Designing a minibinder against a Veillonella single-stranded DNA-binding protein

The target was a single-stranded DNA-binding protein from Veillonella sp., possibly one domain of it. Its site was a surface of strands, bordered by a helix and a loop.

Target sequence: MNEVYLMGNLTKDVEIRYTKTNKMVCTYTVACSERFIAGDGTEKEVTAFVNCVSWNYDAEKVVHGKKGNRIMLNGRINTRSYEDSNNNKHYVTEVITKNVVLDTFKSNSTGDFESFGNDNKSEEVPF

Starting binder, 65 residues: DKEIEERFIRSVKLNIFFFIIQIIKALMSNDSEEEKIKKIIEAIREFINTMITIIKDYIEDKKKQ

The binder's first helix lay against target Y5, M7 and M72, and its second against target R70, V101 and F105. All structures and effects on binding described here came from computation, not experiment. Each step mutated the template, the best design so far, and was judged against it.

1. E46D shortened a binder acid on helix 2 that had packed and formed a salt bridge with target R70. The variant was predicted to keep its affinity. Aspartate preserved both interactions, suggesting that either acid could reach the arginine. The template stood.

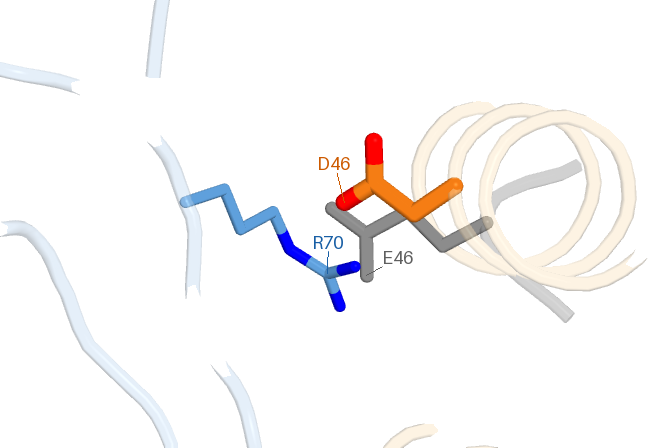
E46D beside target R70, with the old side chain gray, the new one orange and target residues blue. These views use one predicted model apiece and draw its polar contacts as dashes; the text goes by what most predictions agree on, which may be fewer bonds.

2. F17Y and I54L altered residues that had rested on target Y5 and V101, respectively. With both applied, predicted binding weakened. The variant could not be placed reliably on the target, so neither the added hydroxyl nor the shifted branch could be singled out. Both were dropped.

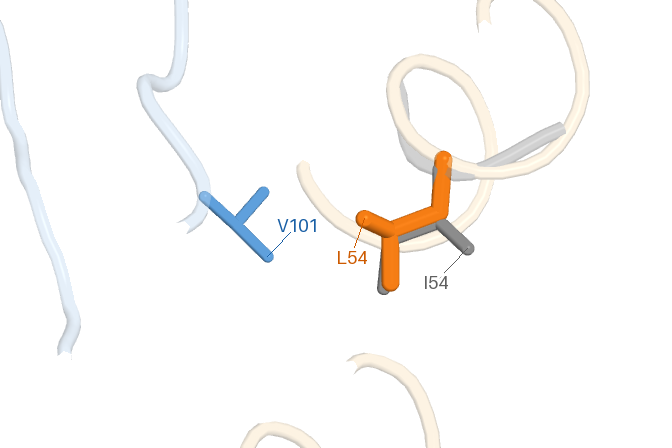
I54L near target V101, with the variant laid onto the template's pose.

3. S11N lengthened a helix 1 residue that had only grazed target V101. In its presence, modelled binding appeared enhanced. The asparagine packed against V101, probably filling space that serine left open. Binder N15 also met target M72, T53 met V101, and E60 paired with target K61. This variant became the template.

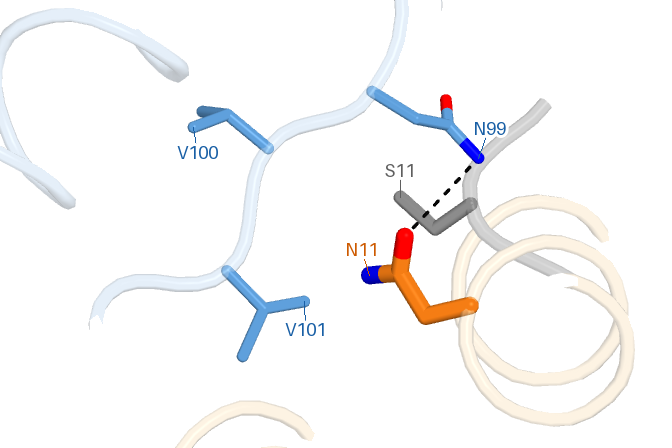
S11N with target N99, V100 and V101.

4. F18Q replaced a ring nestled among target Y5, L6, M7 and M72, while E46Q neutralized the partner of target R70. The prediction: a far worse binder. No dependable pose emerged. A polar amide plausibly suited that greasy patch poorly, though the lost charge might have contributed. Neither was kept.

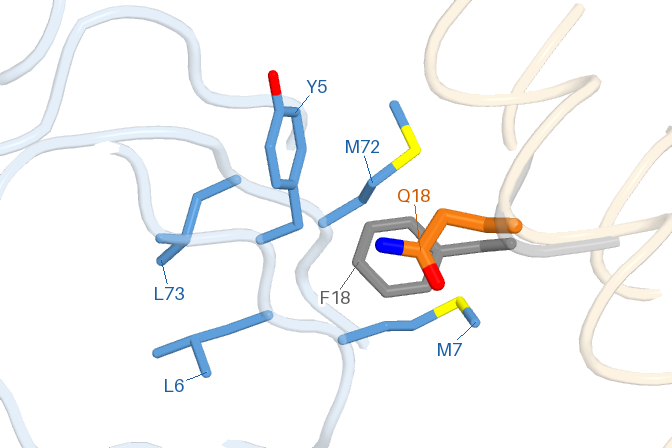
F18Q with target Y5, L6, M7, M72 and L73.

5. R7L and R10E removed arginines hydrogen-bonded to target Y57 and N99, and N49D charged a residue lying on target F105. Affinity was estimated to be lower than the template's. L7 still touched Y57 without the hydrogen bond, E10 scarcely reached N99, and D49 sat near the like-charged target D103. Lost bonds and repulsion could both have hurt, and the set was discarded.

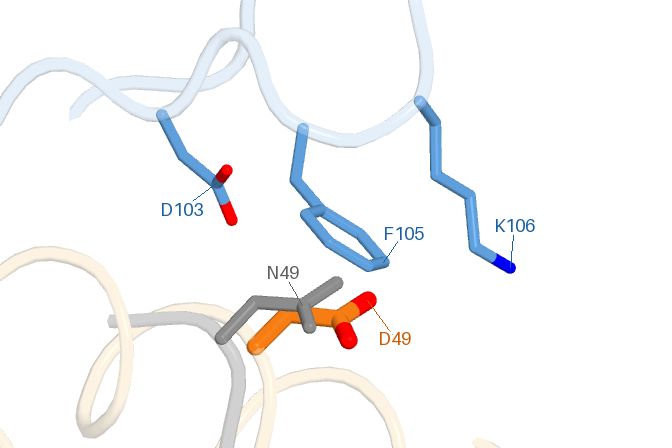
N49D with target D103, F105 and K106.

6. E46Q came with N49W, at the contact with target F105, and K56N, at a position with no lasting target contact. The variant was predicted to retain its affinity. Q46 traded the salt bridge to target R70 for a hydrogen bond, while W49 lay on F105 and binder I52 lost hold of it. This tolerance pointed toward F18Q as the main problem in step 4. The template stayed.

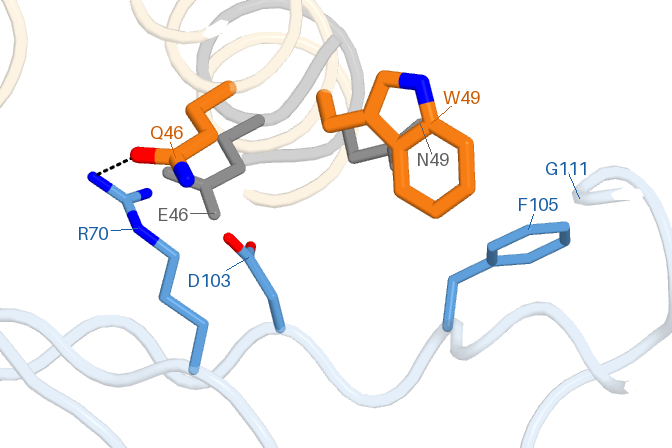
N49W and E46Q with target R70, D103, F105 and G111.

7. K56L made that same uninvolved helix 2 position hydrophobic. Binding was expected to persist unchanged. Leucine found no steady partner either, which probably explained the indifference, and it was not adopted.

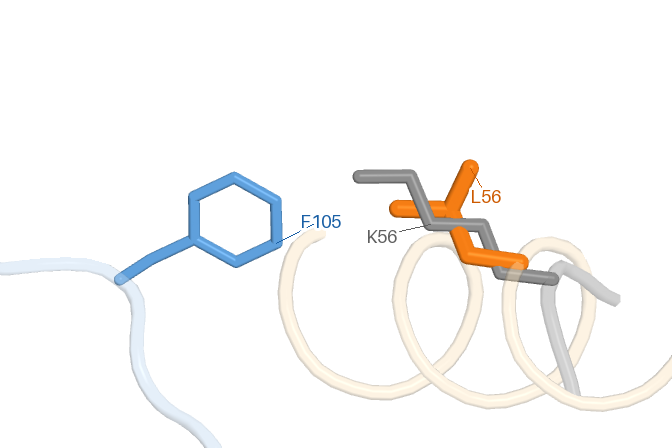
K56L near target F105.

8. D31E, T53A and E60K changed a loop residue paired with target R35, a residue on target V101 and an acid paired with target K61. Modelled binding appeared diminished. Both salt bridges disappeared, E31 remained near the acidic target E43, and A53 merely brushed the strand around V101. Any of these might have cost affinity, and none was retained.

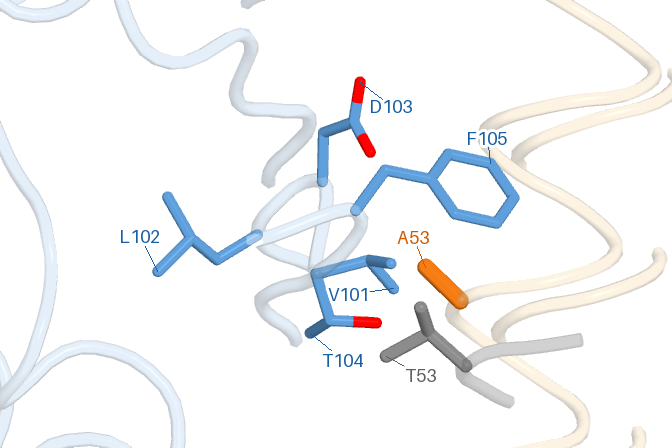
T53A with target V101, L102, D103, T104 and F105.

9. E6M altered a residue without a steady partner, N30K one skimming target I37 and E43, and D57E one salt-bridged to target K61. The forecast: a worse binder. K30 packed on I37 and hydrogen-bonded to the target G41 backbone, but E57 and binder E60 lost their salt bridges to K61, and binder R7 its hydrogen bond to target Y57. These losses perhaps outweighed the loop's gains, and the template stood.

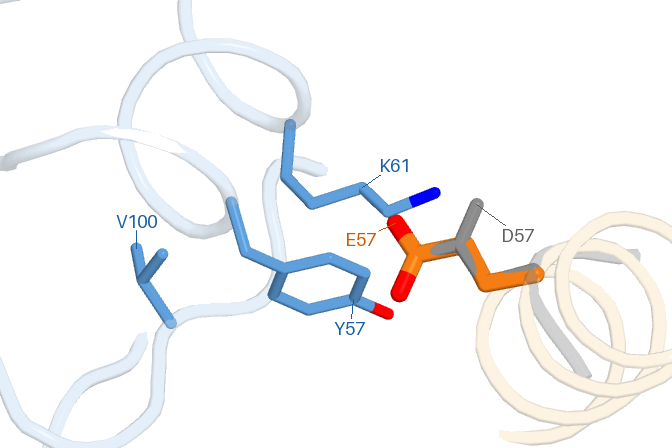
D57E with target Y57, K61 and V100.

10. F18L and Q22E changed residues that both lay on target M7, and I54Y enlarged one on target V101. Estimated affinity fell far below the template's. With no trustworthy pose, contacts could not explain the fall, although a smaller side chain, a new charge and a bulky ring might each have spoiled the fit. All were dropped.

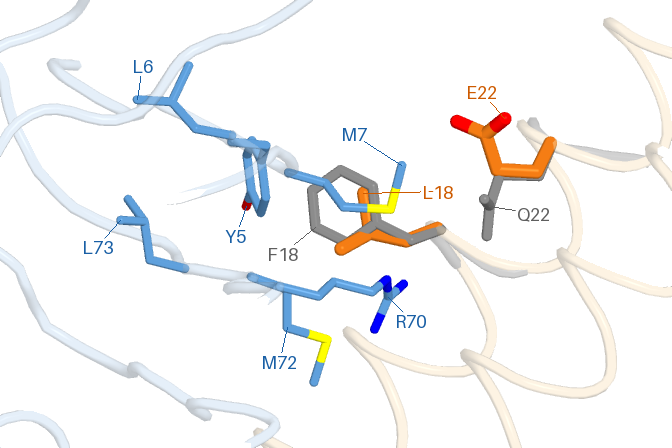
F18L and Q22E with target Y5, L6, M7, R70, M72 and L73, the variant laid onto the template's pose.

11. F17N replaced the ring on target Y5, and D31I the acid paired with target R35. The variant was predicted to lose much of its affinity. N17 held no steady contact, and I31 only grazed target E43. Losing the aromatic packing, the salt bridge or both was the likely cause, and neither mutation was kept.

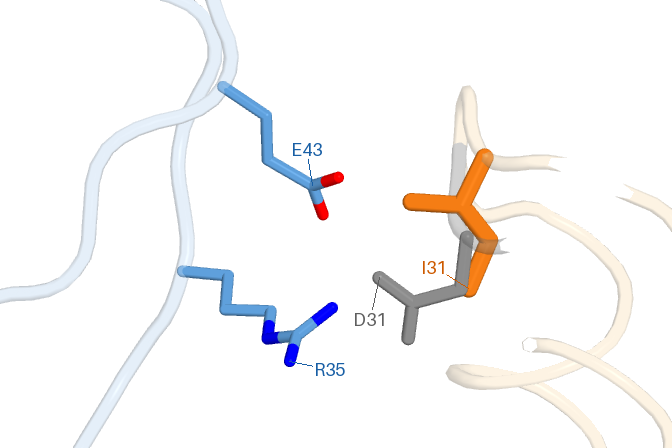
D31I with target R35 and E43.

12. D1S changed the uninvolved N-terminus, T50S trimmed a residue on target M72 and V101, and T53I altered another on V101. With these applied, predicted binding strengthened greatly. S50 made only faint contact, and binder E60 and D61 lost their salt bridges to target K61, but I53 spanned target V101, D103 and F105. That broader nonpolar packing was the likeliest benefit, though it was not isolated. All three entered the template.

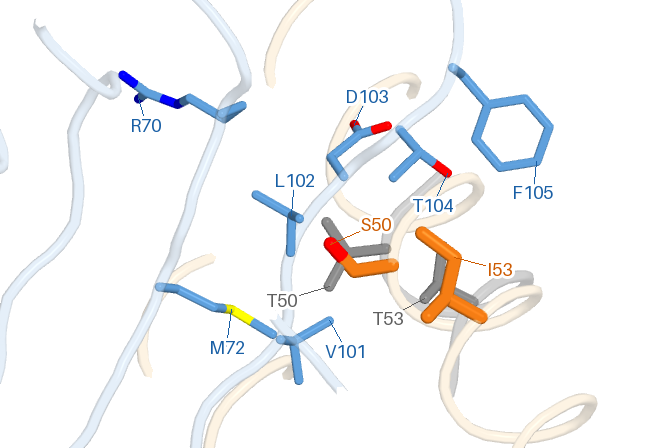
T53I and T50S with target R70, M72 and V101 through F105.

13. F18L shrank the ring on target Y5, L6, M7 and M72, and I53A cut back the new isoleucine spanning V101 to F105. Modelled binding appeared sharply diminished. L18 kept only M7 and M72, and A53 only D103. New salt bridges from binder K25 to target E34 and binder D61 to target K61 apparently could not offset the thinner packing. The template stayed.

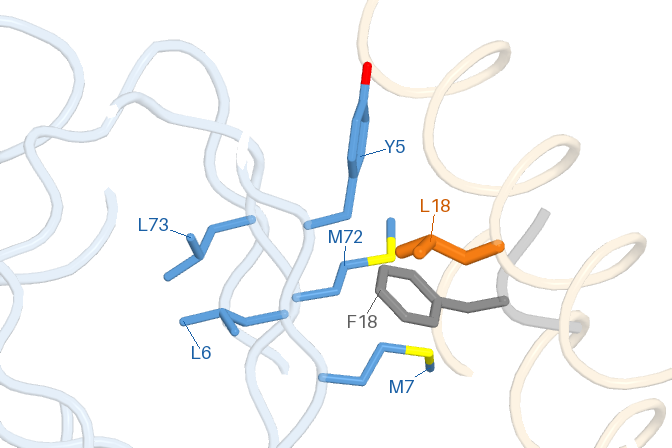
F18L with target Y5, L6, M7, M72 and L73.

14. F17I and F18Y changed both rings that touched target Y5. The computed result: a far worse binder. I17 had no lasting partner, and Y18 held M7 and M72 but lost Y5 and L6. Since even tyrosine failed to reproduce the contacts, this patch seemed to need phenylalanine's particular shape and nonpolar edge. Both were discarded.

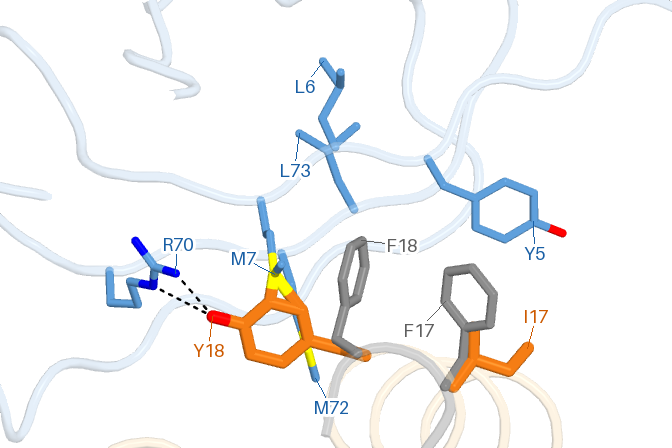
F18Y and F17I with target Y5, L6, M7, R70, M72 and L73.

15. Q22A shortened a residue on target M7, S50V enlarged one barely reaching target M72 and V101, and I54S shrank one on V101. Affinity was estimated to be far lower than the template's. V50 packed on M72 and V101, but A22 lost M7 and S54 nearly lost V101. The truncations probably cost more than valine supplied, and none was carried forward.

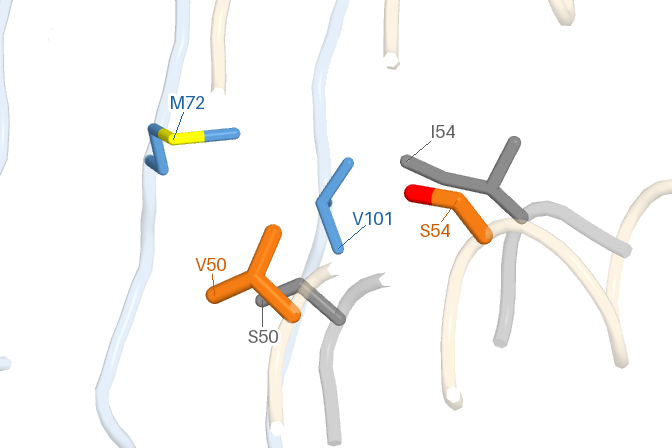
S50V and I54S with target M72 and V101.

16. K39R changed a base near the like-charged target R35, and E46D again shortened the partner of target R70. The variant was predicted to gain affinity. R39 remained near R35, while D46 kept its salt bridge and lay close to the acidic target D103, so the contacts did not explain the gain. E46D alone had been neutral in step 1, but on a different template, leaving the credit uncertain. Both were kept.

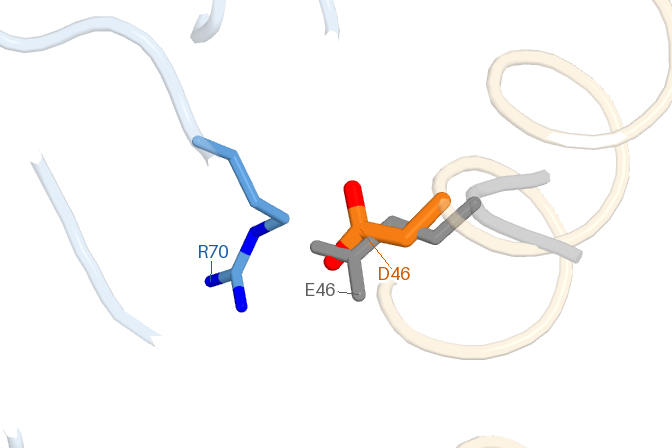
E46D beside target R70.

The best design came from step 16. It carried D1S, S11N, K39R, E46D, T50S and T53I, had a confidently modelled interface, and was predicted to bind far better than the start.

Final sequence: SKEIEERFIRNVKLNIFFFIIQIIKALMSNDSEEEKIKRIIEAIRDFINSMIIIIKDYIEDKKKQ

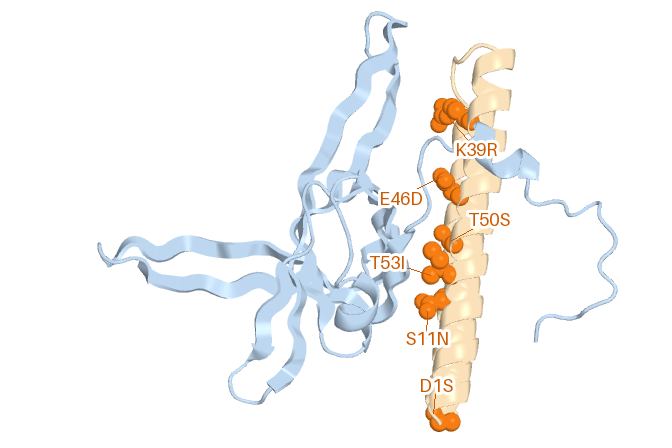
The final complex, with the target pale blue, the binder pale orange and side chains that differ from the start as orange spheres.

For this target, the predictions favored a nonpolar center with a polar rim. Binder L14, F17 and F18 covered the patch around target Y5, M7 and M72, with Q22 at its edge. Around target V101, they favored asparagine at 11 and isoleucines at 53 and 54. Every variant replacing F17, F18 or I54 fared worse, even with similar side chains, although each also carried other mutations.

At the rim, the favored design offered arginines at 7 and 10 to target Y57 and N99, aspartates at 31 and 57 to target R35 and K61, and an acid at 46, where glutamine also seemed tolerable, to target R70. Position 56 was permissive. The predictions argued against shrinking or adding polarity to the central side chains and, more tentatively, against an acid at 49 beside target D103.